User: What is the target, and where does the binder sit on it?

Expert: It is the sulfur carrier subunit of molybdopterin synthase from an unclassified member of the Euryarchaeota. The binder, a nanobody, covers a helix, a neighbouring strand and nearby loops. Every structure and binding outcome here is computed, not measured.

User: The target sequence is: MNDAGGVKITLLAFGPLAETLNWKRNELTVPHSTKIDAVLRILEIDEWKSQGLLVAINGLRCGFEAELGQGDELALLPPVSGG

The starting nanobody, numbered sequentially and not by an antibody scheme, is: QVQLVESGGGLVQPGGSLRLSCAASGSTATVNIMGWYRQAPGKQRELVAHIHVLGRAKYADSVKGRFTISRDNAKNTVYLQMNSLKPEDTAVYYCNEYALVSVGLFGSSSKEVDSWGQGTQVTVSS

Here is the predicted structure of the unmutated complex.
Amino acid sequence: MNDAGGVKITLLAFGPLAETLNWKRNELTVPHSTKIDAVLRILEIDEWKSQGLLVAINGLRCGFEAELGQGDELALLPPVSGG
Amino acid sequence: QVQLVESGGGLVQPGGSLRLSCAASGSTATVNIMGWYRQAPGKQRELVAHIHVLGRAKYADSVKGRFTISRDNAKNTVYLQMNSLKPEDTAVYYCNEYALVSVGLFGSSSKEVDSWGQGTQVTVSS
Repeated sequence: MNDAGGVKITLLAFGPLAETLNWKRNELTVPHSTKIDAVLRILEIDEWKSQGLLVAINGLRCGFEAELGQGDELALLPPVSGG
Repeated sequence: QVQLVESGGGLVQPGGSLRLSCAASGSTATVNIMGWYRQAPGKQRELVAHIHVLGRAKYADSVKGRFTISRDNAKNTVYLQMNSLKPEDTAVYYCNEYALVSVGLFGSSSKEVDSWGQGTQVTVSS
């Protein structure tokens, strides 16, 4: 396995973002100190930021500059329509 | 140090097909986007297609329905199947990797790195 020297995270996608990605849960090994923003760029979903995307690590909302650690769950929370 | 080696270019008649491949050797990245850009003489380099490690692809509008990108993560290789080729597809095709890599003391930080192959010529002409 080629995941030594990094951290393993879980990605959780919701709503229309999960439909776009064609998964709701996935795993990714990233280098130490990787910021959420860099993950969004690699997955080519950074355009969702201007559409109101919110993110959370382990259930706690945070900024896109937050760093990811071993075992973190990164939730990708697209905006809901104000109904 | 990553090296991107393209193959599969050549001369083909309109309506023909080519399959490009790009092998990334020496890469330590586990998270990347790989793909193809092209540049015709006198024009800007433009995205053709790219695909990230989790398998989602994007295509330029001009190639949708004709080109298909795929990747083999075990071989660190990306492929571009080009069908129904047109003279306007004539260009040098460059392999590209955009990756998150470990840097710093004891791999304590990361950075985004953009790497390019030398290019392979595709010529579509009767």

What does L to K at position 100 do?

Expert: The binder's L100, in CDR3, rests against the target's P31, A38 and I42. With lysine, predicted affinity falls sharply. No reliable pose emerges, probably because this nonpolar patch cannot compensate a buried charge.

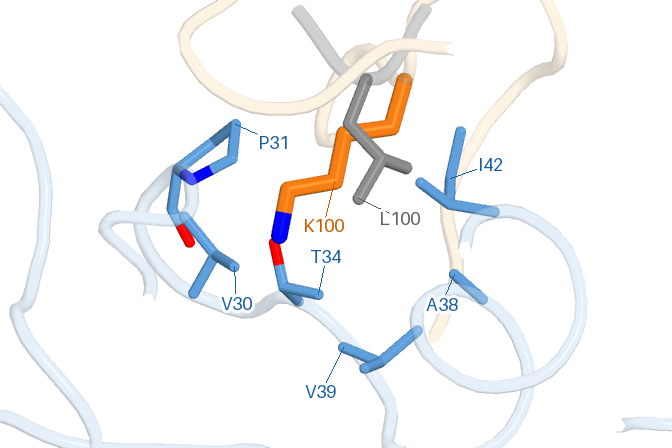
L to K at position 100, overlaid on the parent's pose near target P31, A38 and I42, with the old side chain gray, the new orange and target residues blue. Here and below, any dashes link polar atoms that lie close in one sampled model; the text goes by what most predictions agree on, which may be fewer bonds.

User: And A to L at position 99?

Expert: The binder's A99 only grazes target I42. This variant ranks far worse and has no dependable pose. A larger side chain may disturb the base of CDR3.

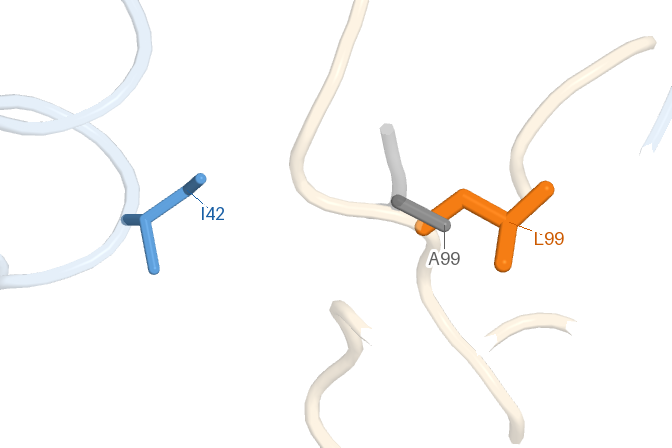
A to L at position 99, beside target I42.

User: What about L to E at position 54, V to T at 101 and S to D at 110?

Expert: In CDR2, L54 lies against the target's W23, N26, L28 and L43. V101 brushes target P31, while S110 touches it and hydrogen bonds to target T34. Computed binding goes down steeply, leaving the pose uncertain. Placing a charge on the largely hydrophobic patch under position 54 is a plausible cause, but the edits cannot be separated.

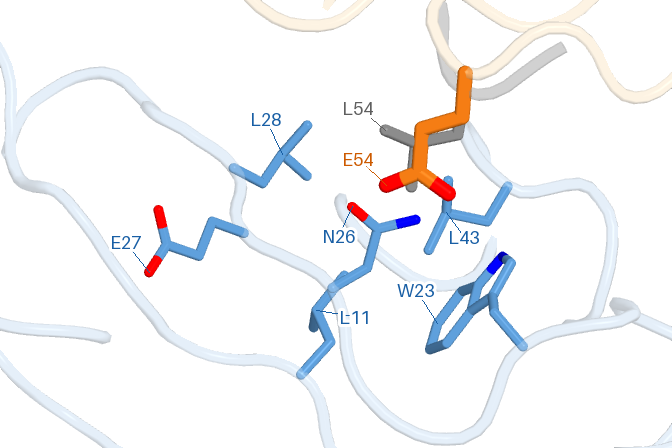
L to E at position 54, overlaid on the parent's pose near target W23, N26, L28 and L43.

User: How about A to V at position 99, with S to G at both 102 and 109?

Expert: The old residues make only glancing contacts: A99 with target I42, S102 with target G5 and P31, and S109 with target H32 and S33. The variant is predicted to bind far worse, without a trustworthy pose. Added bulk at 99 or glycines loosening the loop could be responsible.

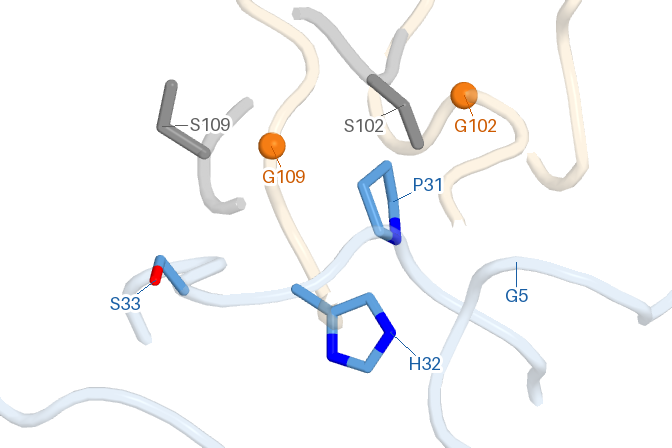
S to G at positions 102 and 109, overlaid on the parent's pose near target G5, P31, H32 and S33.

User: What happens with L to I at position 100, S to T at 108 and S to N at 110?

Expert: L100 covers the target's P31, A38 and I42, the backbone of S108 bonds to target S33, and S110 meets target P31 and T34. Predicted affinity increases, and this variant becomes the parent. I100 keeps the leucine's contacts and adds target T34, while T108 keeps the backbone bond. N110 stays on target P31 but now hydrogen bonds to the backbone of target H32 and S33. The binder's H52 also reaches target I42. CDR3 seems to fit more closely, though no single edit can be credited.

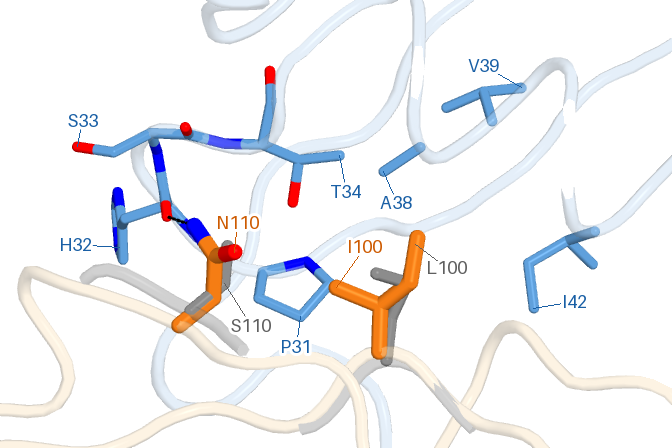
L to I at position 100 and S to N at 110, with target P31, H32, S33, T34, A38 and I42.

User: And S to Y at position 109?

Expert: S109 has only marginal contact with target H32. The variant ranks worse. Tyrosine makes no closer contact, and the binder's I100 loses target T34, suggesting that the ring shifts the loop without adding anything.

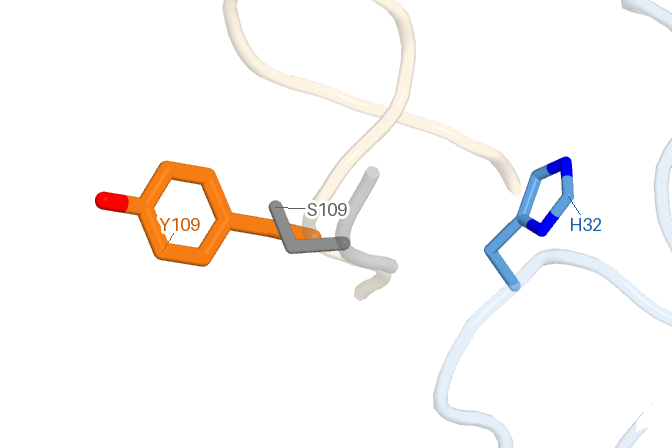
S to Y at position 109, beside target H32.

User: What about H to K at position 50, Y to L at 98 and A to F at 99?

Expert: H50 leans on target E44 and hydrogen bonds to it, Y98 lies on target I42, and A99 skims that same residue. Predicted affinity decreases greatly, and no convincing pose forms. The cause is not isolated, though every variant so far that enlarges position 99 fares badly.

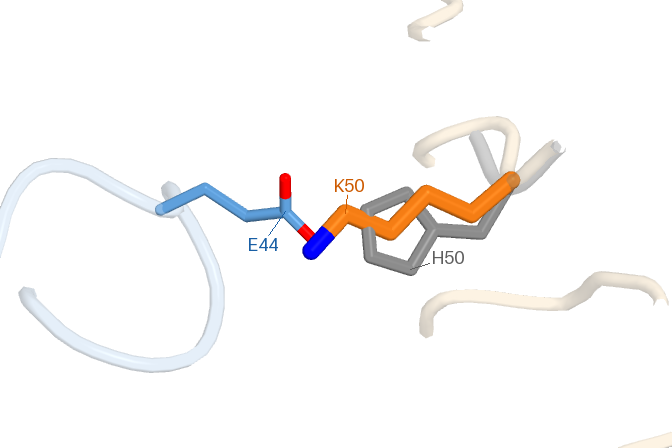
H to K at position 50, beside target E44.

User: How about H to N at position 52, I to V at 100 and S to G at 102?

Expert: H52 touches the target's I42 and L43, I100 touches its P31, T34, A38 and I42, and S102 now bonds to its G5 backbone. Computed binding is about unchanged, so the parent stays. N52 hydrogen bonds to the backbone of target I42, but V100 loses target T34 and A38, and G102 loses the bond to target G5. Gains and losses may cancel.

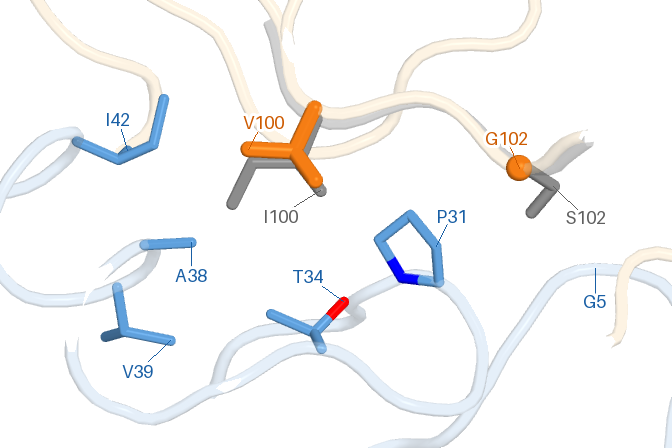
I to V at position 100 and S to G at 102, with target G5, P31, T34, A38 and I42.

User: And V to S at position 53?

Expert: V53 just brushes target L28. With serine, the nanobody is predicted to bind worse. The contact remains marginal, so it does not explain the result.

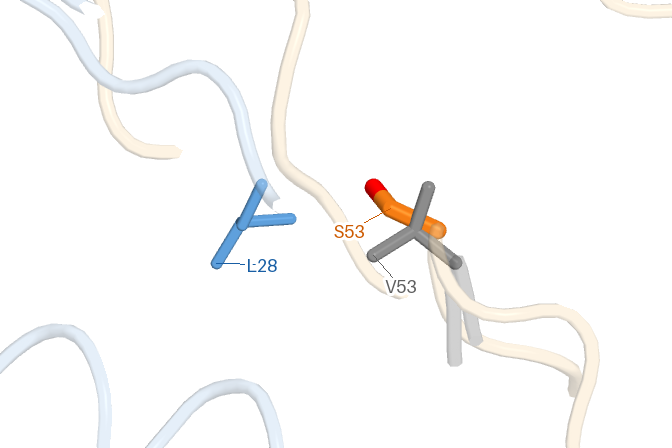
V to S at position 53, beside target L28.

User: What does H to N at position 52 do alone?

Expert: H52 sits against the target's I42 and L43. Computed binding goes up, and this is the new parent. N52 bonds to the backbone of target I42, and the binder's R56 moves from the backbone of target T20 to that of L43 and E44. The binder's I33 gains target I42, although I100 loses target T34. A compact amide probably suits the exposed backbone at the helix end. The comparison also suggests that the earlier edits at 100 and 102 together offset this gain.

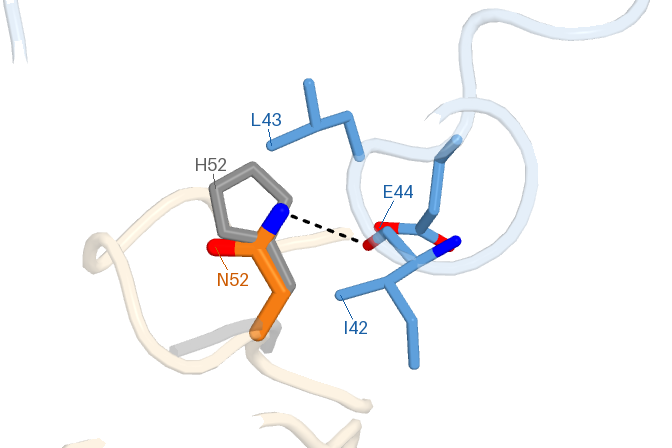
H to N at position 52, with target I42, L43 and E44.

User: What about I to V at position 33?

Expert: I33, in CDR1, contacts the target's I42 and E44. Predicted affinity falls. Valine keeps both partners, but the binder's R56 loses its bond to target L43. The shorter side chain may support this part of the interface less well.

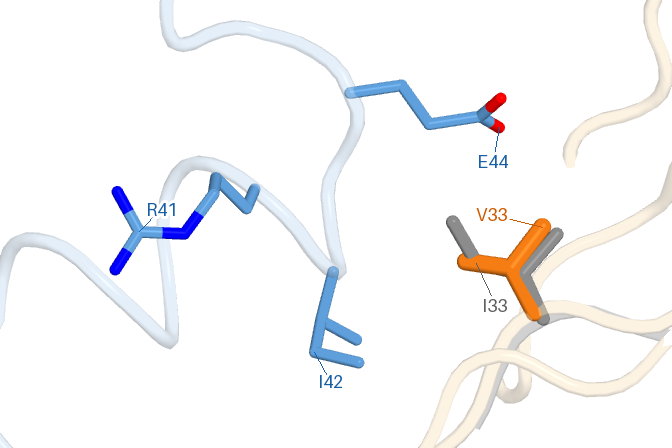
I to V at position 33, with target R41, I42 and E44.

User: And T to R at position 30?

Expert: The binder's T30 rests on target T29 and hydrogen bonds to its backbone. This variant ranks worse. Arginine hardly reaches that residue, and the binder's R56 loses its bond to target L43. A short hydroxyl side chain appears better matched to the nearby strand.

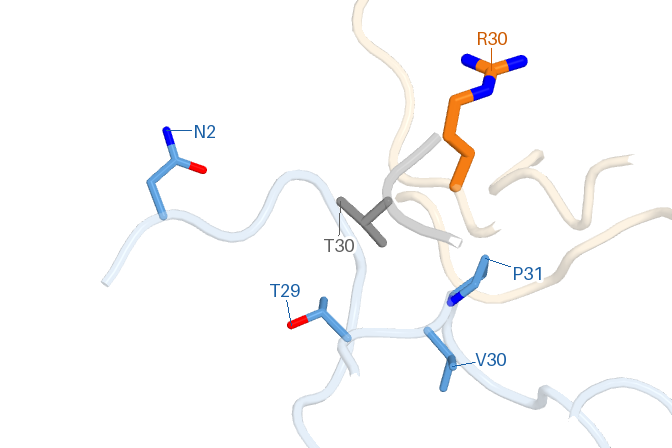
T to R at position 30, with target T29, V30 and P31.

User: How about N to P at position 32, N to D at 52 and S to A at 109?

Expert: N32 grazes target I42, N52 bonds to that residue's backbone, and S109 grazes target H32. Computed binding goes down sharply, with no reliable pose. Aspartate lacks asparagine's hydrogen bond donor and brings negative charge near target E44, while proline could distort CDR1. Either might contribute.

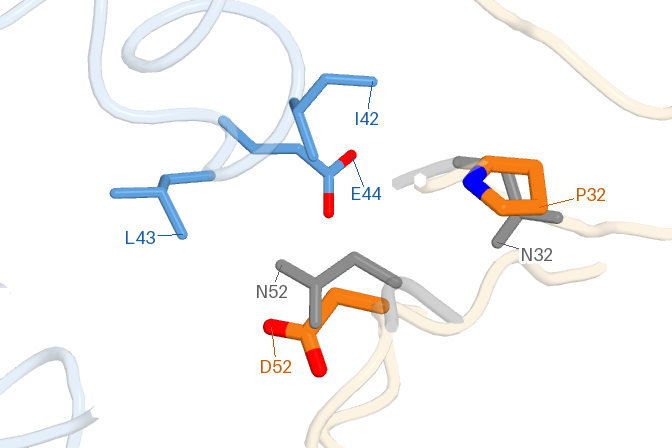
N to D at position 52 and N to P at 32, overlaid on the parent's pose near target I42, L43 and E44.

User: What happens with T to I at position 30, N to G at 52 and S to I at 109?

Expert: T30 and N52 bond to the backbone of target T29 and I42 respectively, and S109 skims target H32. The variant ranks far worse, and its pose is unresolved. Neither new side chain at 30 or 52 can hydrogen bond, which may matter, but the individual effects are unknown.

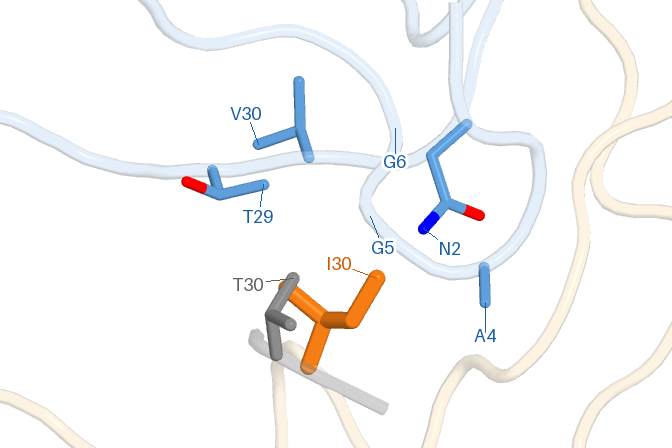
T to I at position 30, with target T29 and V30.

User: And H to R at position 50?

Expert: H50 touches target E44 and hydrogen bonds to it. Predicted affinity holds roughly steady, and the parent is kept. Arginine forms a salt bridge with that glutamate, perhaps because it can pair with the charge, yet the cost of shedding water may cancel any benefit.

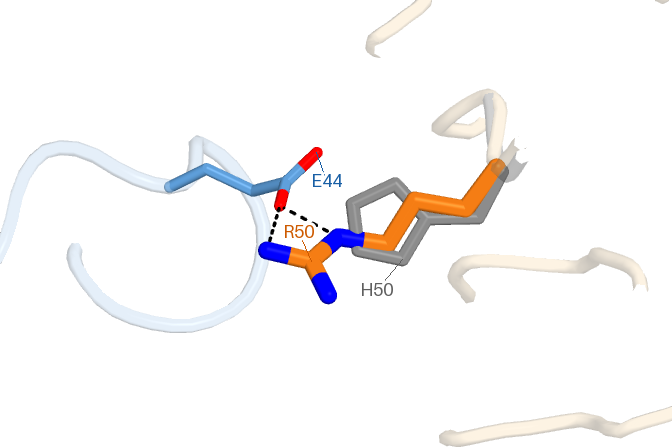
H to R at position 50, beside target E44.

User: What about L to I at position 54?

Expert: L54 lies on the target's W23, N26, L28 and L43. Predicted affinity decreases. Isoleucine touches the same residues, but the binder's R56 leaves target L43 and E44 and returns to target T20. Branching nearer the backbone may reposition CDR2.

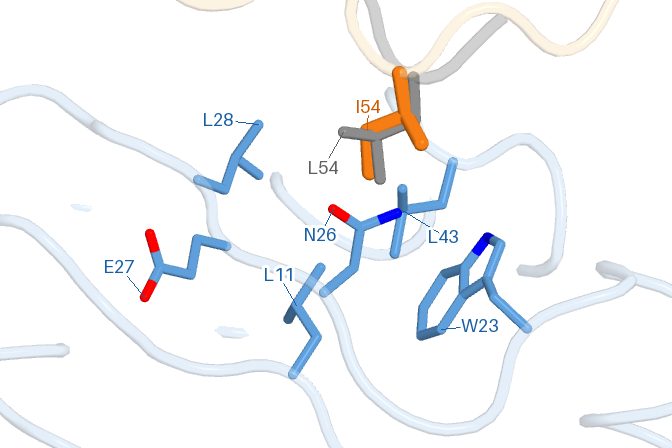
L to I at position 54, with target W23, N26, L28 and L43.

User: And V to A at position 31?

Expert: The binder's V31 contacts the target's L28, V30 and I42. This variant is predicted to bind better and becomes the parent. Alanine keeps target L28 and I42 but gives up V30. Elsewhere, the binder's I100 regains target T34 and its E112 contacts target A38, while its L54 loses target L28. Less bulk may let CDR3 settle closer.

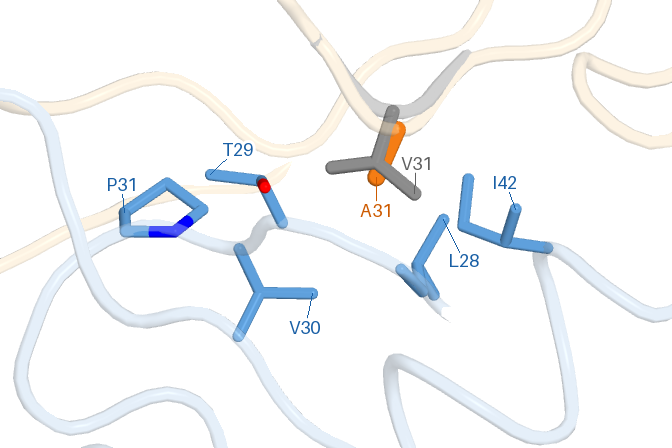
V to A at position 31, with target L28, V30 and I42.

User: What does A to I at position 31 do?

Expert: A31 touches the target's L28 and I42. Predicted affinity falls steeply. Isoleucine meets target V30, V39 and I42, but other binder contacts disappear: R56 with target L43, Y98 with target R41, and I100 with target T34. With alanine ahead of valine and isoleucine well behind, space here seems limited.

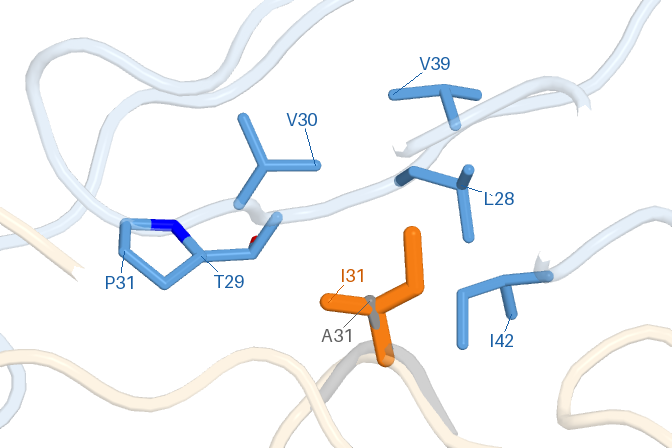
A to I at position 31, with target L28, V30, V39 and I42.

User: Which design ranks best overall?

Expert: The one carrying V to A at position 31, H to N at 52, L to I at 100, S to T at 108 and S to N at 110. It ranks far better than the start and has a confidently predicted interface.

Its sequence is: QVQLVESGGGLVQPGGSLRLSCAASGSTATANIMGWYRQAPGKQRELVAHINVLGRAKYADSVKGRFTISRDNAKNTVYLQMNSLKPEDTAVYYCNEYAIVSVGLFGTSNKEVDSWGQGTQVTVSS

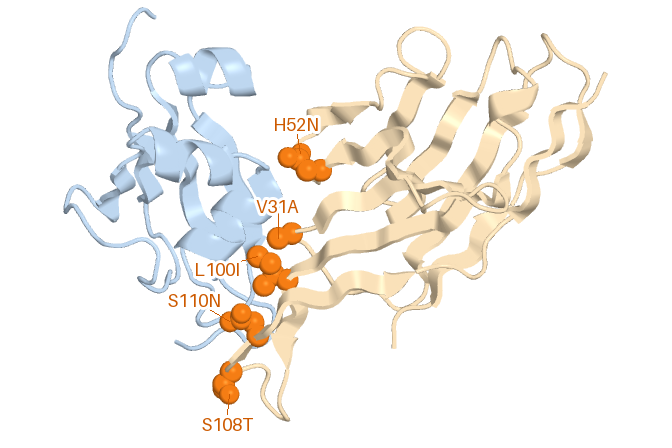
The final complex, with the target pale blue, the binder pale orange and side chains that differ from the start as orange spheres.

User: What does this target want from a binder?

Expert: The predictions favor closely fitted nonpolar side chains around the target's I42: alanine at binder position 31, isoleucine at 33 and 100, and the ring of Y98. Leucine at 54 suits the patch around target W23 and L43.

They also favor hydrogen bonds to exposed target backbone, from binder T30 along the strand, N52 and R56 at the helix end, and N110 at the loop, where the backbone of T108 also bonds. Target E44 accepts histidine or arginine at binder position 50, and target R41 pairs with binder Y98 and E112.

The predictions disfavor lysine at binder position 100, extra bulk at 31, 99 or 109, arginine at 30, valine at 33, serine at 53 and isoleucine at 54. Acidic residues at 52 and 54 look risky too, though they appear only alongside other edits.